Designing a minibinder against F0F1 ATP synthase subunit epsilon

Target, the epsilon subunit from Omnitrophica bacterium: MEPFYELKVLTPKGAVYAGQVIHALVPAEDGFIGVLANHAPYVSSSSGGRFEVRERNDHLIKFRAGAGFFEVANNQATFFTQTWEPL

Starting minibinder: MTVLEITFKSKNNISRFEFDLETGEFELIEESEDYDESLVSLVKKGLQLSPDYEFEIRLKKKQ

Backbone model:
């Protein structure tokens, strides 16, 4: 049983993604960061780019994200952005 | 125009920023006594927070 966390992606128009994920690849300013469950509290701005999530059912989903802001703590993660497109 | 209002609190310090989702720019709104431009730089690089920090993020519409 792999540990998981809740991920939401919010835009000014509302939530565009919500799910239980085991891993996310997040486009930070200086590259990508991999985020697993039980990650220490962390914040970062993002210049946007490829955003990948691996959901609890092992489904890999790829997105193109606009610039934004990522935060995770206590197995709750939020990515704030203006644009969010499936790839 | 929508911005993020980001508040960091630790002990006797508060830092409050606005982050513009369209431009990616930070603007300092409130600092208790120890303004620290390096905090913005650290957040841009990614910042792991100690247990003593609390943060709150609000979406905020500006006219």
């Amino acid at each position: 049983m792999e540990p998981f966390y809740e991920l939401k992606v919010l835009t000014p128009k509302g939530a565009v993604y919500a799910g239980q994920v085991i891993h996310a690849l997040v486009p930070a300013e200086d590259g990508f960061i991999g985020v697993l469950a039980n990650h220490a509290p962390y914040v970062s701005s993002s210049s946007g780019g490829r955003f990948e999530v691996r959901e609890r059912n092992d489904h890999l989903i790829k997105f193109r994200a606009g610039a934004g802001f990522f935060e995770v703590a206590n197995n709750q993660a939020t990515f704030f952005t203006q644009t969010w497109e499936p790839l | 125009m929508t911005v993020l209002e980001i508040t960091f609190k630790s002990k006797n310090n508060i830092s409050r920023f606005e982050f513009d989702l369209e431009t990616g720019e930070f603007e300092l709104i409130e600092e208790s006594e120890d303004y620290d431009e390096s905090l913005v730089s650290l957040v841009k690089k990614g910042l792991q927070l100690s247990p003593d920090y609390e943060f709150e993020i609000r979406l905020k519409k500006k006219q």

All structures here are computed, and the binding outcomes come from assessing those modelled interfaces rather than from measurement.

1. The first candidate makes the edit V43F in the binder's helix. This valine touches the target's V43, S44 and F69, and its backbone hydrogen-bonds to that of target S45. Predicted binding is about the same, so the starting design remains the parent sequence. Phenylalanine keeps the backbone bond and adds one to S44, but binder F8, F19 and F55 each lose a contact, which may offset the addition.

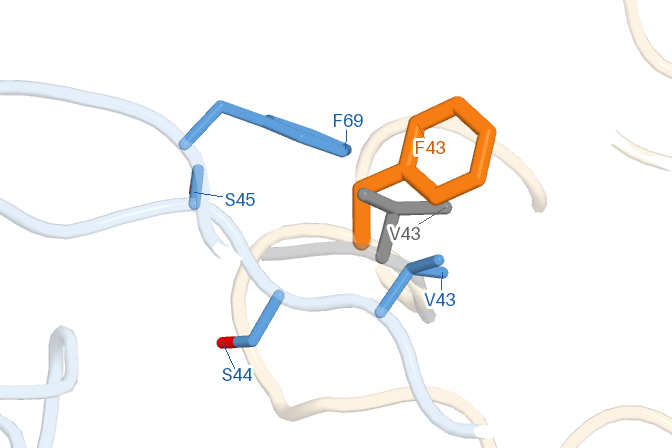
Binder edit V43F beside target V43, S44, S45 and F69, with the old side chain in gray, the new one in orange and target residues in blue. These views use one predicted model apiece and draw its polar contacts as dashes; only those that persist from model to model count as bonds in the text.

2. F19Y adds a hydroxyl to a ring in the binder's second strand that rests on target S45, G68 and F69. The edit is expected neither to help nor to hurt and is set aside. Tyrosine keeps those contacts and hydrogen-bonds to the G68 backbone. Such a bond replaces one to water, which may be why it brings no benefit.

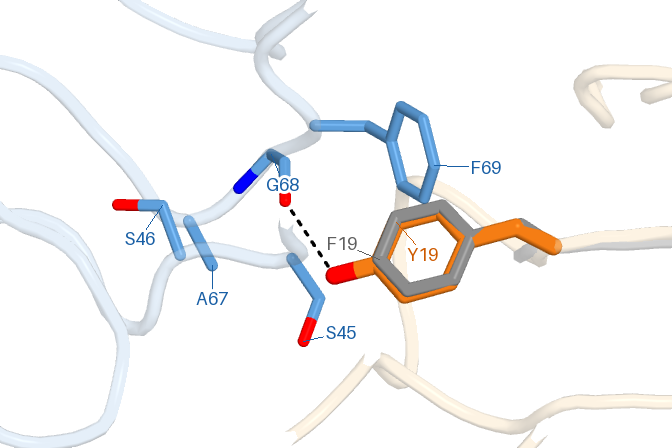
F19Y with target S45, A67, G68 and F69.

3. Binder Q48, a loop residue lying against target A40, becomes leucine in Q48L. The prediction hardly moves, and the parent sequence stands. Leucine meets target Y42 instead of A40, apparently trading one contact for another of similar value.

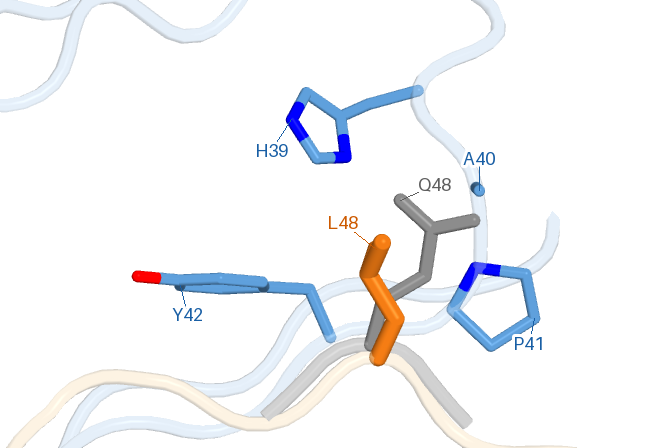
Q48L with target H39, A40, P41 and Y42.

4. K44R replaces a helix lysine that only grazes target E29, S44 and S45. With no predicted gain or loss, it is not kept. Arginine has the same charge and the same glancing contacts, so the target probably meets much the same chemistry.

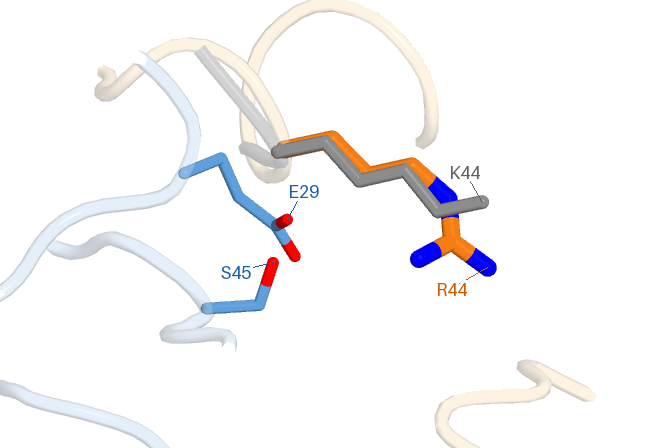
K44R near target E29 and S45.

5. The next edit, K45N, removes the charge from the neighboring lysine, which brushes target D30, Y42 and S44. Predicted binding holds level, leaving the parent sequence in place. Asparagine retains only a faint touch on Y42, suggesting that any attraction between lysine and D30 contributes little.

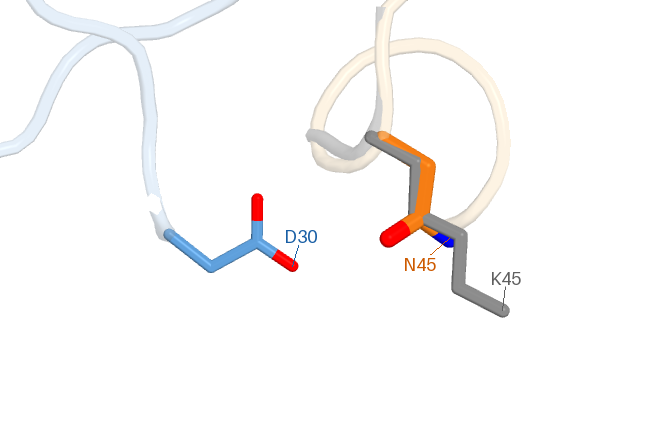
K45N near target D30.

6. This candidate combines Q48I and F55V. Binder Q48 touches target A40, while F55, in the fourth strand, lies on target V43, E71 and A73. The result is a predicted gain, and the pair enters the parent sequence. I48 reaches both A40 and Y42, the smaller V55 touches only target V43, and binder L49 now reaches that valine too. Wider nonpolar contact at 48 or relief of crowding at 55 could be responsible, but neither edit is tested alone.

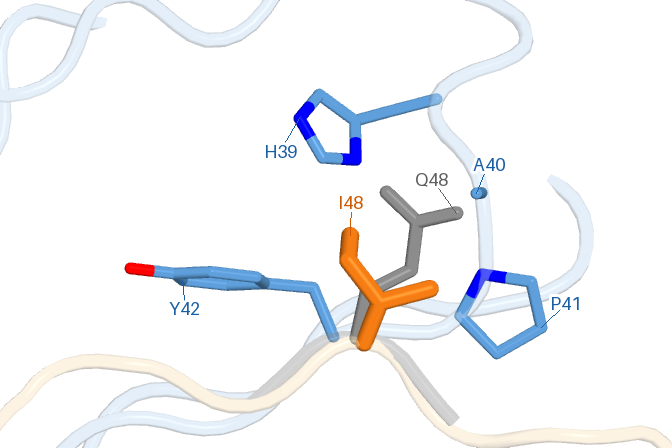
Q48I with target H39, A40, P41 and Y42.

7. F19Q and L47K put polar side chains at two nonpolar binder positions. F19 now rests on target S45 and G68, and L47, in the loop after the helix, meets target V43 through both packing and a backbone hydrogen bond. The predicted loss is large, and both edits are discarded. The candidate has no reliable modelled placement, so its contacts cannot be read. Burying a charge against valine is plausibly costly, as is losing the ring, but the two effects cannot be separated.

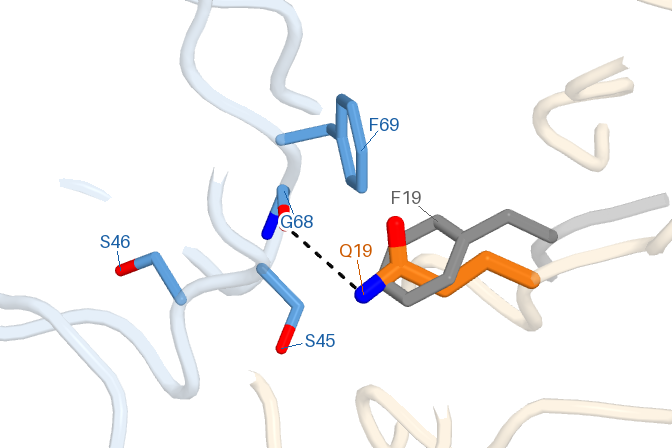
F19Q with target S45, S46, G68 and F69.

8. F8E places an acid in the binder's first strand, where phenylalanine leans on target V43. This is expected to hurt, so F8 stays. Glutamate finds no stable contact, and binder L21 and V43 lose their contacts with target Q82 and S44, respectively. A charge probably suits this nonpolar site poorly, and it may also disturb the binder's core.

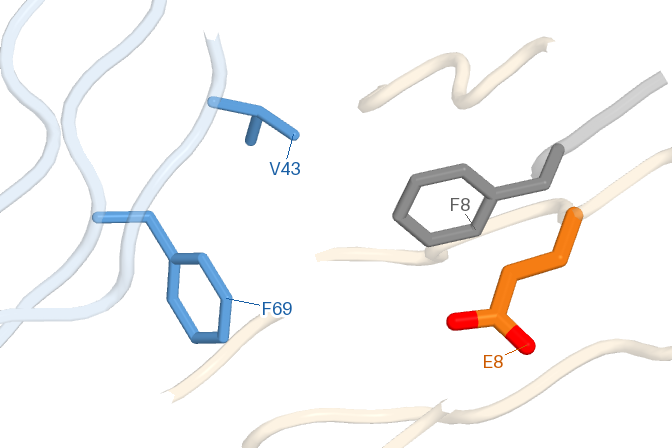
F8E with target V43 and F69.

9. Here V43I accompanies I48D. Binder V43 touches target S44 and F69 and shares a backbone hydrogen bond with S45, while I48 lies on A40 and Y42. Together the edits are neutral in the prediction, and neither is adopted. I43 preserves the valine's contacts, whereas D48 merely skims target H39, P41 and Y42. Nonpolar packing at 48 therefore seems dispensable, unless I43 compensates for its absence.

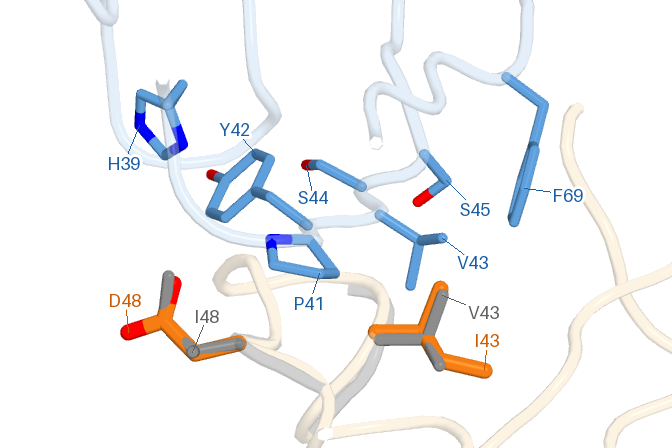
V43I and I48D with target H39, P41, Y42, V43, S44, S45 and F69.

10. F26L shrinks a residue in the binder's third strand that contacts target S45 and F69. Binding is expected to stay much the same, and the parent sequence is retained. Leucine makes no lasting target contact, while binder F19 picks up target A67. The ring's direct contacts appear replaceable, at least when a nonpolar side chain remains.

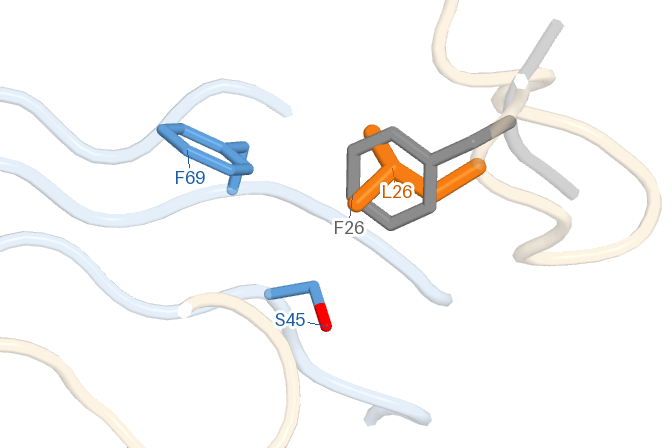
F26L with target S45 and F69.

11. G46A adds a methyl group just after the binder's helix, where glycine lightly touches target Y42, V43 and S44. A large predicted loss follows, so glycine stays. No trustworthy bound arrangement emerges. Glycine may allow a backbone turn or a close approach that alanine cannot, and either could matter here, between binder residues 43 and 47, which both hydrogen-bond to the target's backbone.

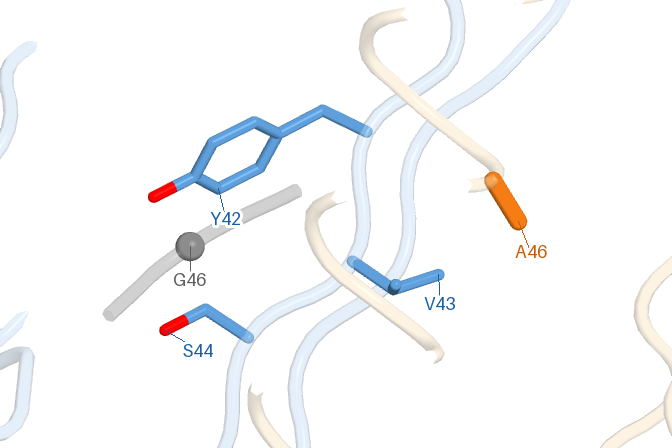
G46A, laid onto the parent sequence's pose, with target Y42, V43 and S44.

12. F19I substitutes a branched aliphatic side chain for the ring on target S45 and G68. The candidate shows no predicted change and is not carried forward. Isoleucine contacts F69 instead, while binder F26, V43 and V55 each give up a contact. Since tyrosine is also tolerated, position 19 seems to need hydrophobic bulk more than a particular shape.

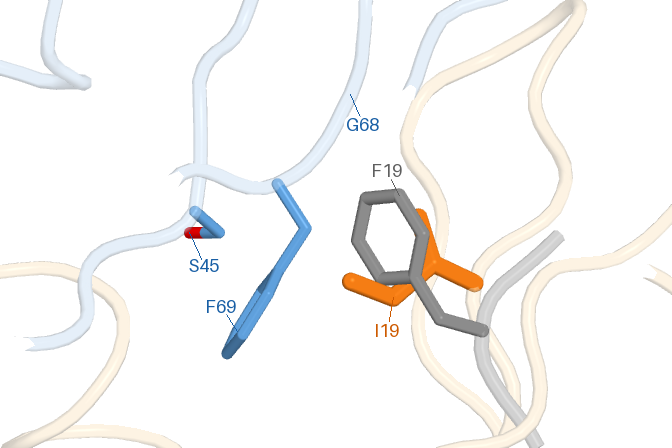
F19I with target S45, G68 and F69.

13. I6G strips away a first-strand side chain that sits against target F69. The outcome is a predicted loss, and I6 is retained. Glycine holds no contact, and binder F8 and I57 slip away from target V43 and E71, respectively. The edit probably leaves a gap beside F69 and loosens the strand, since glycine is a poor sheet former.

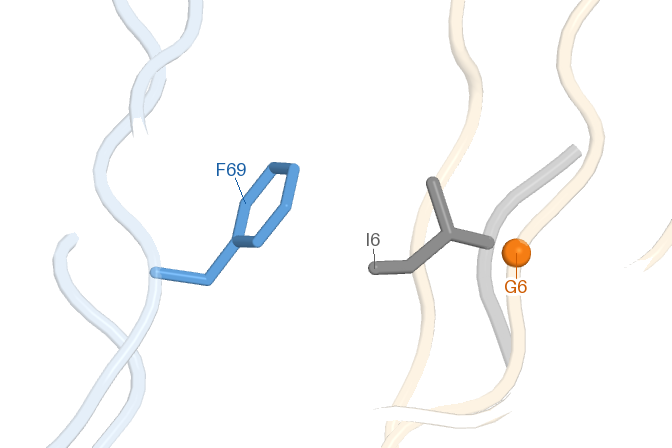
I6G with target F69.

14. F26S is paired with I57M. Binder F26 touches target S45 and F69, and I57, in the fourth strand, spans F69, E71 and F80. The pair is expected to hurt and is dropped. S26 loses contact with the target, while M57 keeps both aromatic partners and exchanges E71 for target V43. Because F26L loses the same contacts at no predicted cost, serine's small size and polarity or methionine's different shape are likelier explanations, though this candidate cannot distinguish them.

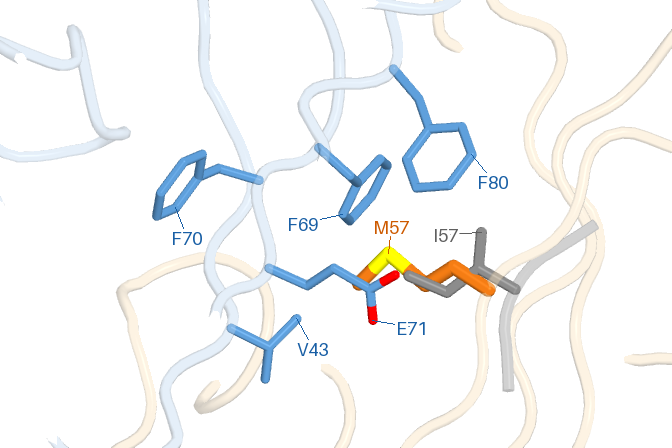
I57M with target V43, F69, F70, E71 and F80.

15. E22R reverses the charge of a binder loop residue that has only marginal contact with target Q82. The edit is expected to help, and it joins the parent sequence. Arginine's contact with Q82 is just as marginal, so the contacts do not explain the result. One possibility is reduced repulsion among the binder's own acidic residues, such as D20 and E25.

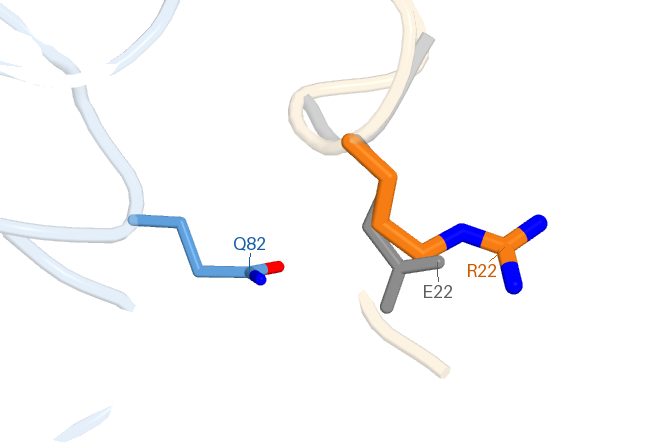
E22R near target Q82.

16. I57F puts a ring where the binder's isoleucine meets target F69, E71 and F80. It gives a predicted loss and is left out. Phenylalanine touches the same residues, so the cause is not evident from its partners. A compact, beta-branched side chain may simply fit this strand and this space better.

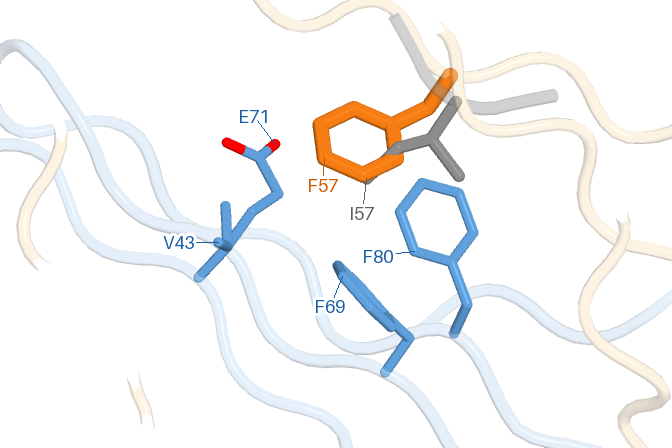
I57F with target V43, F69, E71 and F80.

17. This candidate carries L4F and I48S. Binder L4, in the first strand, contacts target F69 and F80, and I48 contacts A40 and Y42. The combination is expected to hurt greatly, so the parent sequence is unchanged. Its position on the target is too uncertain to assign contacts. Position 48 accepts varied side chains in other candidates, which makes crowding by F4 the stronger suspect, although neither edit is isolated.

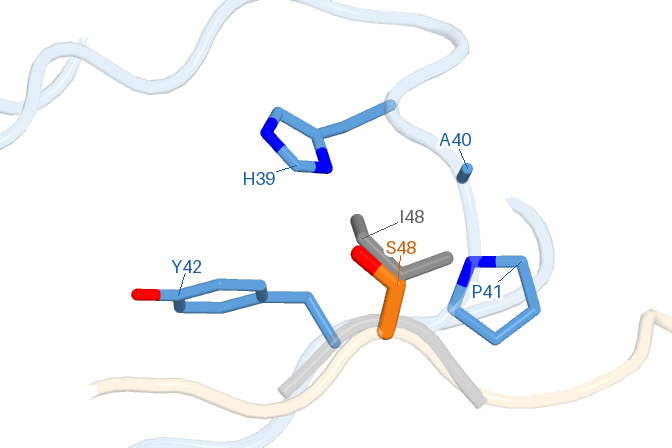
I48S with target H39, A40, P41 and Y42.

18. S15A removes a hydroxyl from a residue in the binder's second strand that has no consistent target contact. The predicted gain is large, and the candidate becomes the parent sequence. Alanine makes no consistent contact either. An indirect effect on the binder's fold is possible, but the contacts offer no explanation.

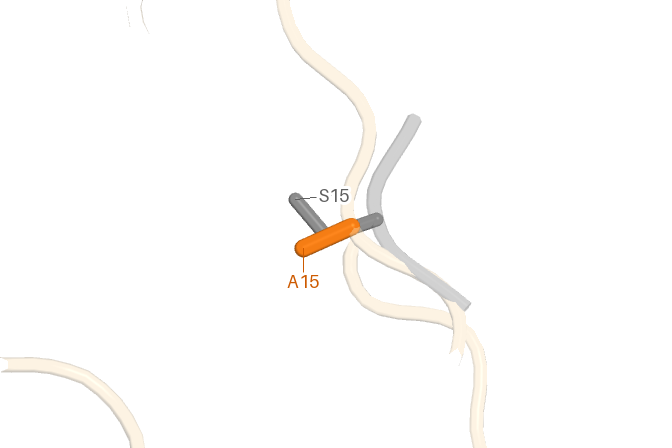
S15A, with no target residue close enough to be drawn.

The best design overall carries S15A, E22R, Q48I and F55V. It shows a large predicted gain over the start, and its interface is modelled with confidence.

Final sequence: MTVLEITFKSKNNIARFEFDLRTGEFELIEESEDYDESLVSLVKKGLILSPDYEVEIRLKKKQ

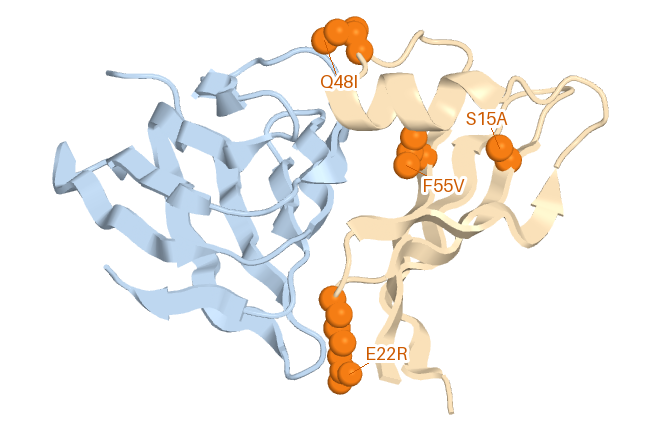
The final complex, with the target in pale blue, the binder in pale orange and side chains that differ from the start as orange spheres.

The predictions favor a binder that covers the target's V43, F69 and F80 with well-fitted nonpolar side chains. Binder L4, I6, I57 and L59 lie on the aromatic patch, while F8, L47, L49 and V55 gather around target V43. Backbone hydrogen bonds join binder V43, L47 and L49 to target S45, V43 and P41, respectively, and glycine is favored at binder position 46 within that stretch.

Binder positions 19, 26 and 43 accept other hydrophobic residues, and the helix positions 44 and 45 appear permissive. I48 with V55 is favored as a pair. A15 and R22 are also favored, though neither makes a firm target contact.

The predictions argue against charge at binder position 8, removing the side chain at 6, adding one at 46 and placing phenylalanine at 57. They also disfavor F19Q with L47K, F26S with I57M, and L4F with I48S, without establishing which member of each pair is responsible.